Scientist: The target is the serine/threonine-protein kinase BtrW from Eggerthella: MQTCTMRIEAALGNEPAVQRFLTEALGTTECPPKARKELRLAVEELFVNVARYAYDPGSGDVEVSVSLASDGCGARVVLRDGGVPFDPFGHADPEAPRSVEETPIGGLGIMMVKRLMDAHSYRYVDGCNEVTIAKRW

The starting nanobody, numbered sequentially, is: QLQLVESGGGLVQAGGSLRLSCTASGSTNNMGWFRQGPGKEREFVAVIISYAGSTWYVDSVKGRFTISRDNAKNTLYLQMNSLKSEDTAVYYCAADAIGGGRITIYWGKGTRVTVSS

This is the structural model for those sequences.
């Protein structure tokens, strides 16, 4: 398994640099255009969440790791931040409310991530939020 | 409290078009459309991601519906073309709030769309 890692300030203006890093890491494989687009959308949502919420008020870094499956048919992406503990996946599916007045915990972007990725997970380890997504092709 | 007001619903013949609007009372992050047909659960229709403007649609509406937004007006749109009777539903606007409710989805009261064959 081959892993590439970037550490960058979690600021909205740095999202294009994260996307370039992701695209370059995936470019070393036969990642199909559809899977590449889906991974880019998921990483965008997760990075923007870190940039907006993990260190508010204040600032901090995010570490983005891309691990390529040894068979060339998958990728795992991990975003790690030292912000306040927050599990983006620990909420109700937005499609579940029984009435219009119900407000489920969670977001529309995370609903998209869950539907596009083959796996997702969260853990809080060594003082860091660690959000993992995976896609196979 | 973020409030969402939908408009543009109505009665339309199959094959016709409607444009739905949803105006938000404040700044939003991601926005989307859901719908609930007669006797059915509410289902996802389309979402637009705030930062890059990326969109995602349920397969049944892909190529027929277009989601868009005007950030200056805090308004979300859904252009619905080639309408089918199975598109009959109450359509709900949804948004992620920026600020105090950052992980909370806010819902509009809905606008009814009826497609007659």

Colleague: All structures and binding effects here are inferred by computation, not observed.

Scientist: Does glutamine in place of the binder's Asn29 make it stickier?

Colleague: No, it is predicted to be about equally sticky. A hydrogen bond to the target's Arg52 gives way to one with Tyr53, apparently an even trade. The starting design remains the template, our best so far.

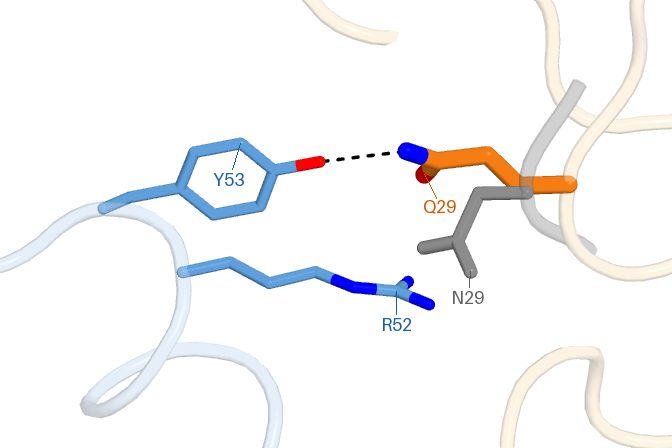
Glutamine in place of Asn29 near target Arg52 and Tyr53, with the old side chain gray, the new orange and target residues blue. Each close-up shows one of several predicted models, with close polar atoms joined by dashes; the text goes by what most predictions agree on, which may be fewer bonds.

Scientist: Does arginine in place of Gly32 weaken or strengthen the association?

Colleague: It greatly weakens the predicted association. Glycine only grazes the target's Leu108, and with arginine no reliable pose emerges. There may be no room for a long, charged side chain.

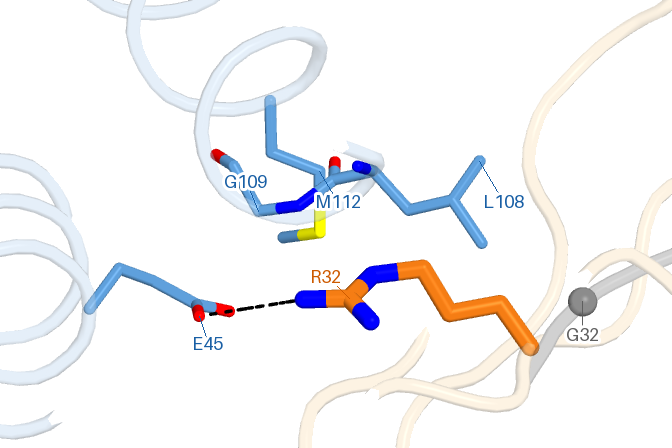
Arginine in place of Gly32, with target Glu45, Leu108 and Met112.

Scientist: With isoleucine in place of Tyr51, does the binder attach better?

Colleague: No, about as before in the model. Isoleucine loses the hydrogen bond to target Leu12's backbone and the contact with Glu15, but still rests against Leu12 and Val48. New contacts elsewhere may compensate.

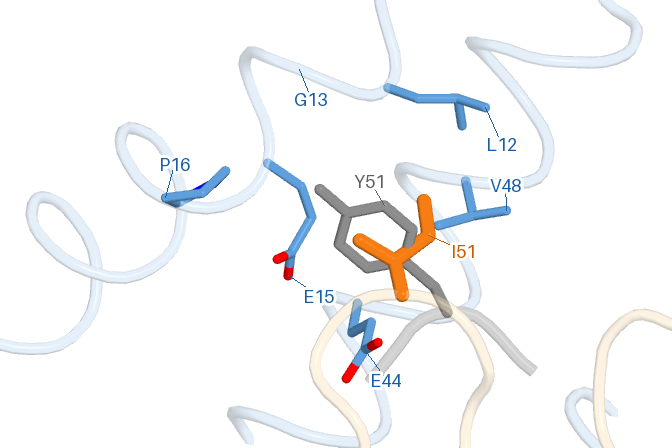
Isoleucine in place of Tyr51, with target Leu12, Glu15 and Val48.

Scientist: Tell me if serine in place of Ala52 compromises binding.

Colleague: It doesn't; it strengthens predicted binding, and this becomes the template. Alanine bonds to target Glu44 through its backbone, whereas serine offers a hydroxyl. That suits a carboxylate and seemingly outweighs binder Asn30's lost hydrogen bond to target Glu45.

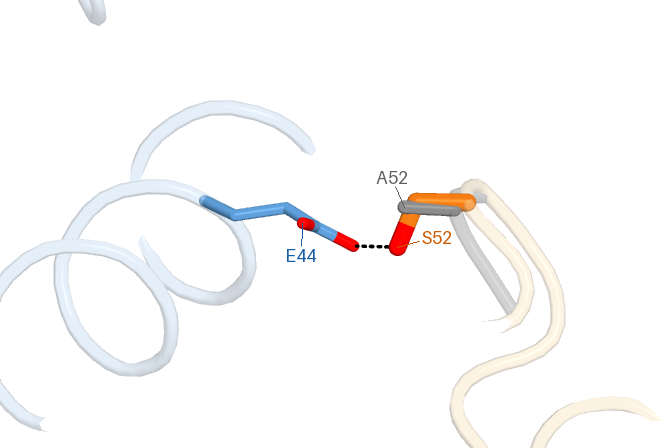
Serine in place of Ala52, with target Glu44.

Scientist: Is the binder stickier with alanine in place of Tyr51, isoleucine in place of Thr104 and valine in place of Ile105?

Colleague: No, less sticky, by prediction. Alanine gives up tyrosine's hold on target Leu12, Glu15 and Val48, and position 104 loses target Thr103, while valine keeps Gly107 and Leu108. Lost packing is a plausible cause, though no mutation is isolated.

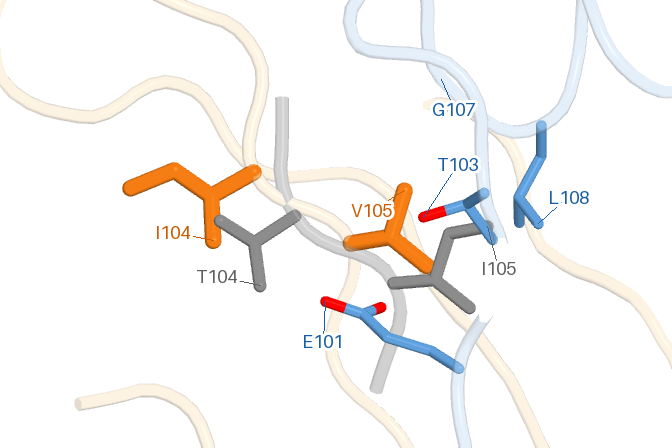
Valine in place of Ile105 and isoleucine in place of Thr104, with target Thr103, Gly107 and Leu108.

Scientist: Do serine in place of Asn30, tyrosine in place of Trp56 and glutamate in place of Asp96 weaken or strengthen the association?

Colleague: Together they weaken it in the model. Serine keeps target Leu108, and tyrosine trades target Leu41 for Met112. The longer glutamate adds a hydrogen bond to target Gly109's backbone but nears Glu45, so charge repulsion may contribute.

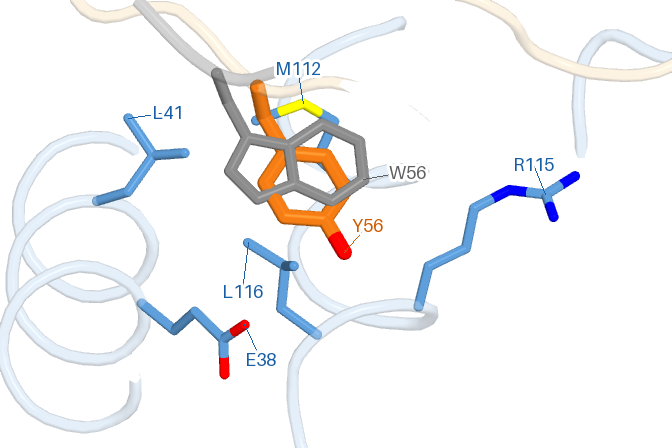
Tyrosine in place of Trp56, with target Leu41, Met112 and Leu116.

Scientist: Could you say whether the binder attaches better with lysine in place of Gly32?

Colleague: No, it is expected to attach far less well. As with arginine, the binder cannot be placed with confidence, again suggesting little space beside target Leu108.

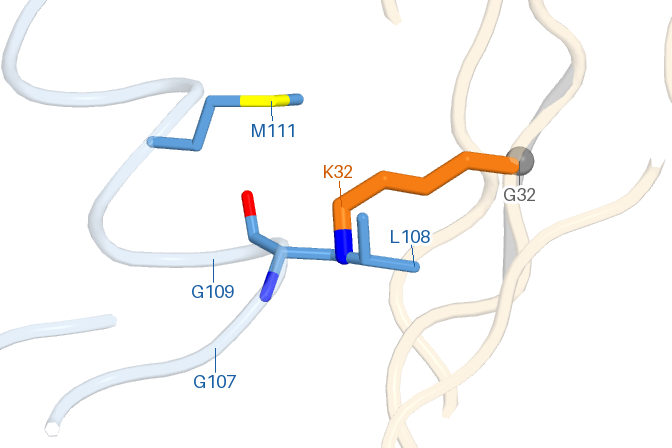
Lysine in place of Gly32, overlaid on the template's pose, with target Gly107, Leu108 and Met111.

Scientist: Tell me if leucine in place of Ala95 compromises binding.

Colleague: No, predicted binding is intact. Both residues merely brush target Leu108, so the added bulk finds nothing more to grip.

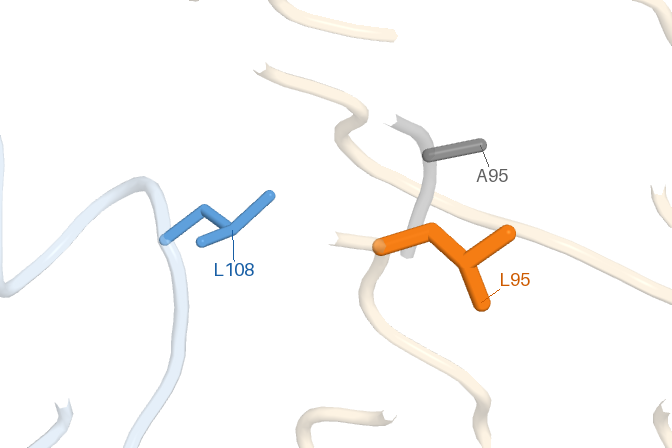
Leucine in place of Ala95, with target Leu108.

Scientist: Do asparagine in place of Ile49, glutamate in place of Ser54 and leucine in place of Ile105 make it stickier?

Colleague: No, far less sticky in the model, and the pose shifts. Asparagine loses the hydrophobic contact with target Met112. Glutamate forms a salt bridge with target Arg40 but approaches the like-charged Glu44, while leucine trades target Gly107 for Met111. This round cannot separate their effects.

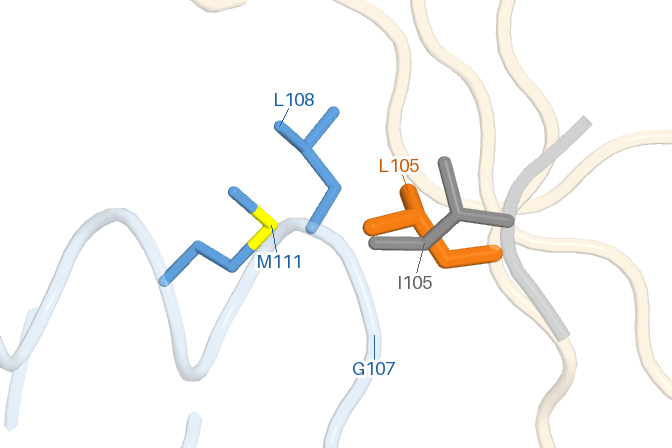
Leucine in place of Ile105, with target Gly107, Leu108 and Met111.

Scientist: Does valine in place of Ile103 weaken or strengthen the association?

Colleague: Neither, as computed. The shorter side chain leaves target Tyr53 and Gly106 and settles against Gly107, which seems to serve equally well.

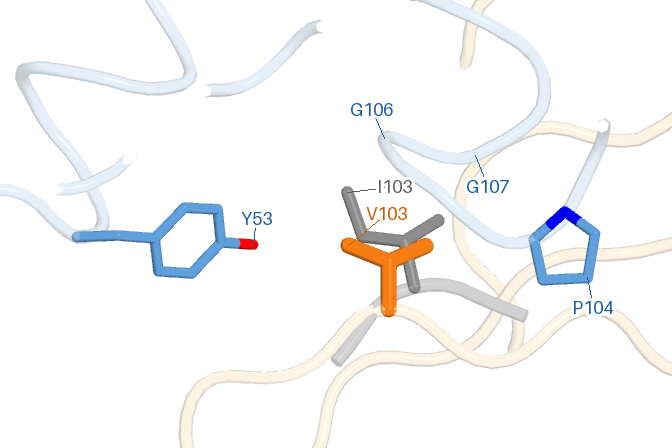
Valine in place of Ile103, with target Tyr53, Gly106 and Gly107.

Scientist: With arginine in place of Asn30, does the binder attach better?

Colleague: No, it is predicted to attach less well. Arginine keeps target Leu108 and adds a salt bridge to Glu45 and a hydrogen bond to Asn49, while binder Tyr51 loses target Glu44. These mostly favorable changes don't explain the decline.

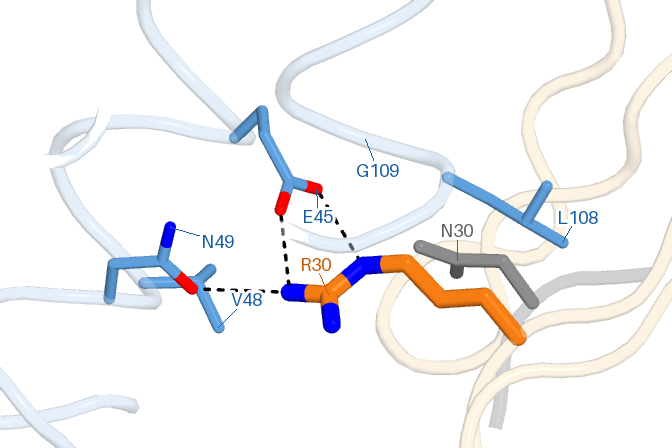
Arginine in place of Asn30, with target Glu45, Asn49 and Leu108.

Scientist: Tell me if glutamate in place of Asn29, tyrosine in place of Ile98 and glutamine in place of Ile103 compromise binding.

Colleague: They don't; they strengthen computed binding, and all three join the template. They converge on target Tyr53. Glu29 hydrogen-bonds to it, Tyr98 lies against it where isoleucine hardly reached, and Gln103 keeps that contact while losing Gly106. Surrounding the ring may help, but the credit belongs to the set.

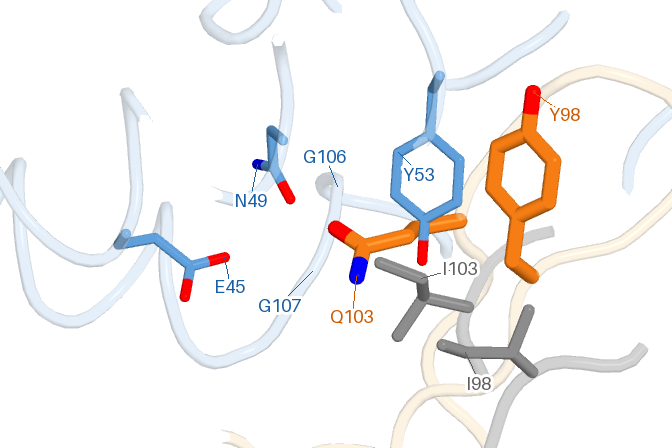
Glutamine in place of Ile103 and tyrosine in place of Ile98, with target Tyr53 and Gly106.

Scientist: Does leucine in place of Ile49 make the binder stickier?

Colleague: Yes, far stickier by prediction, and it enters the template. Leucine keeps target Met112 and also reaches Glu44. Elsewhere, binder Phe44 gains target Met111, while binder Ser50 and Ser52 add hydrogen bonds to target Arg52 and Glu44, respectively. Branching farther from the backbone may let the whole face seat better.

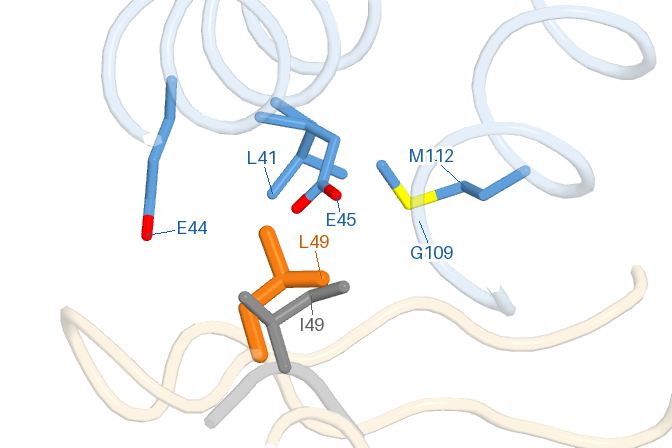
Leucine in place of Ile49, with target Leu41, Glu44 and Met112.

Scientist: Does histidine in place of Thr28 weaken or strengthen the association?

Colleague: The prediction shows neither. Both residues lack a lasting target contact, and binder Glu29 loses its hydrogen bond to target Tyr53 at no evident cost.

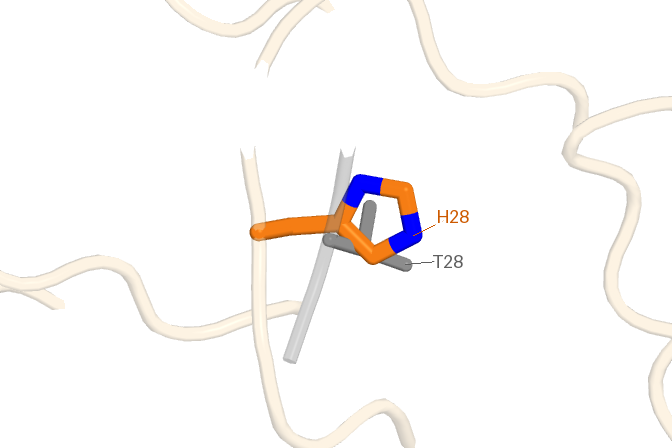
Histidine in place of Thr28, with no target residue near enough to draw.

Scientist: Could you say whether leucine in place of Ile105, alone, makes it attach better?

Colleague: No, modelled attachment is about as before. Leucine keeps target Leu108 but loses Gly107 and Met111, with gains and a loss elsewhere. This hints that the earlier triple suffered from its other mutations, although the template differs.

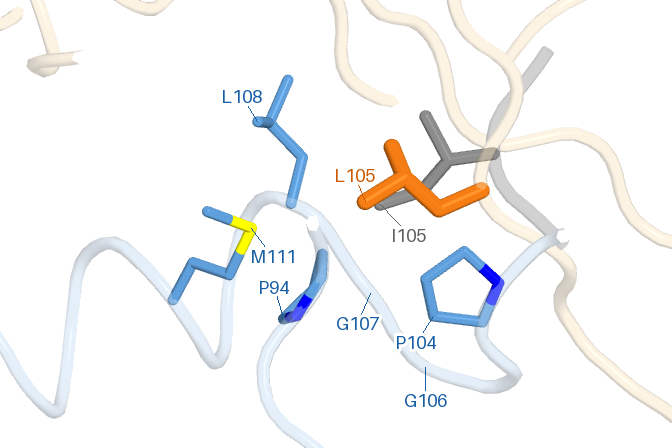
Leucine in place of Ile105, with target Gly107, Leu108 and Met111.

Scientist: Tell me if tryptophan in place of Tyr98 compromises binding.

Colleague: No, binding is expected to stay intact. The larger ring also leans on target Tyr53 and finds no further partner.

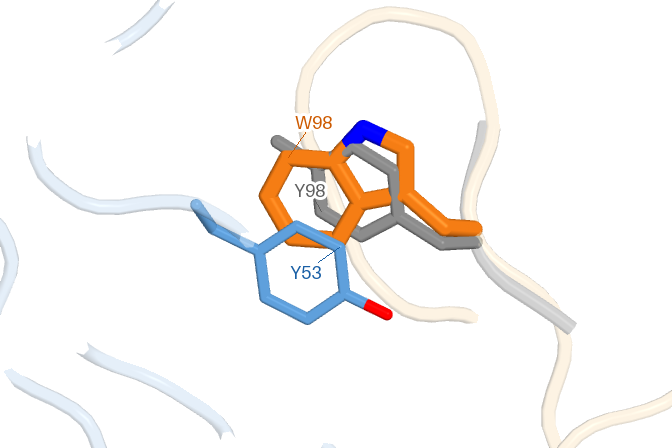
Tryptophan in place of Tyr98, with target Tyr53.

Scientist: Does phenylalanine in place of Tyr98 make it stickier?

Colleague: No, about equally sticky, as computed. The contact with target Tyr53 persists, so the binder's hydroxyl appears dispensable.

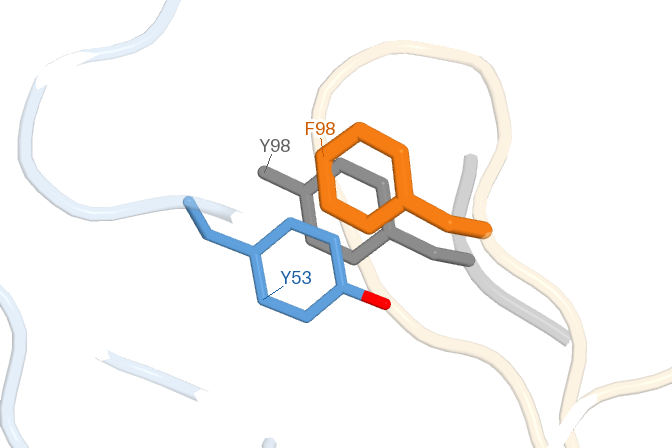
Phenylalanine in place of Tyr98, with target Tyr53.

Scientist: Does lysine in place of Leu49 weaken or strengthen the association?

Colleague: It weakens the predicted association. Lysine keeps target Glu44 and Met112, adding Leu41 and a salt bridge to Glu45. However, binder Trp56 loses target Met112 and Arg115, and binder Ala94 loses target Leu108. Those losses, or the cost of partly burying a charge, may outweigh the gains.

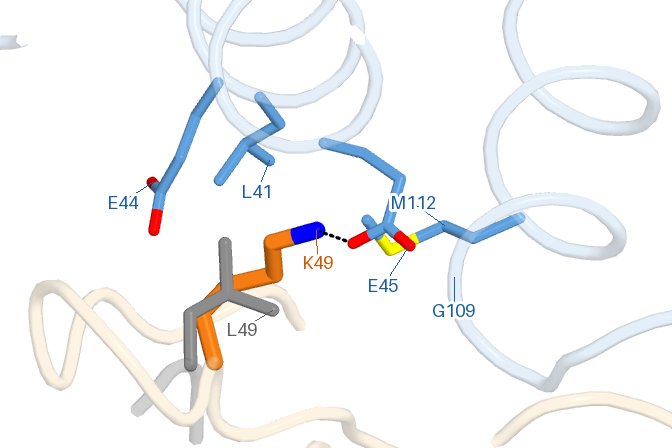
Lysine in place of Leu49, with target Leu41, Glu44, Glu45 and Met112.

Scientist: Which design ranks highest overall?

Colleague: The template carrying Glu29, Leu49, Ser52, Tyr98 and Gln103. It has a confidently modelled interface and is predicted to bind far better than the start: QLQLVESGGGLVQAGGSLRLSCTASGSTENMGWFRQGPGKEREFVAVILSYSGSTWYVDSVKGRFTISRDNAKNTLYLQMNSLKSEDTAVYYCAADAYGGGRQTIYWGKGTRVTVSS

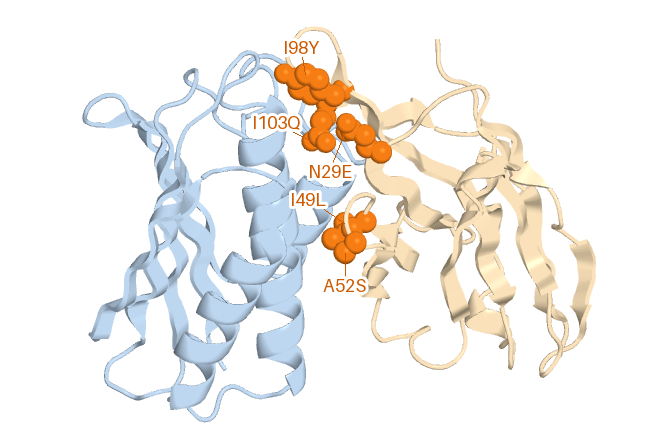
The whole final complex, with the target pale blue, the binder pale orange and side chains that differ from the start as orange spheres.

Scientist: What does this target want from a binder?

Colleague: The predictions favor hydrophobic cover for the target helix bearing Leu108, Met111, Met112 and Leu116, supplied by binder Phe34, Phe44, Val47, Leu49, Trp56, Ala94 and Ile105. Shape matters at 49, where leucine far outranks isoleucine, while 105 accepts either.

Around that core, they favor a small hydroxyl at binder position 52 for target Glu44, and a sizeable side chain at 51, tyrosine or isoleucine, against target Leu12 and Val48. Binder Asp96 hydrogen-bonds to target Leu108's backbone. Glu29, Tyr98 and Gln103 are favored as a group near target Tyr53, with phenylalanine or tryptophan serving about equally at 98.

Above all, the predictions argue against long, positive side chains at binder position 32. They also disfavor arginine at 30 and lysine at 49, although both pair with target Glu45, so a new salt bridge alone is no assurance of better predicted binding.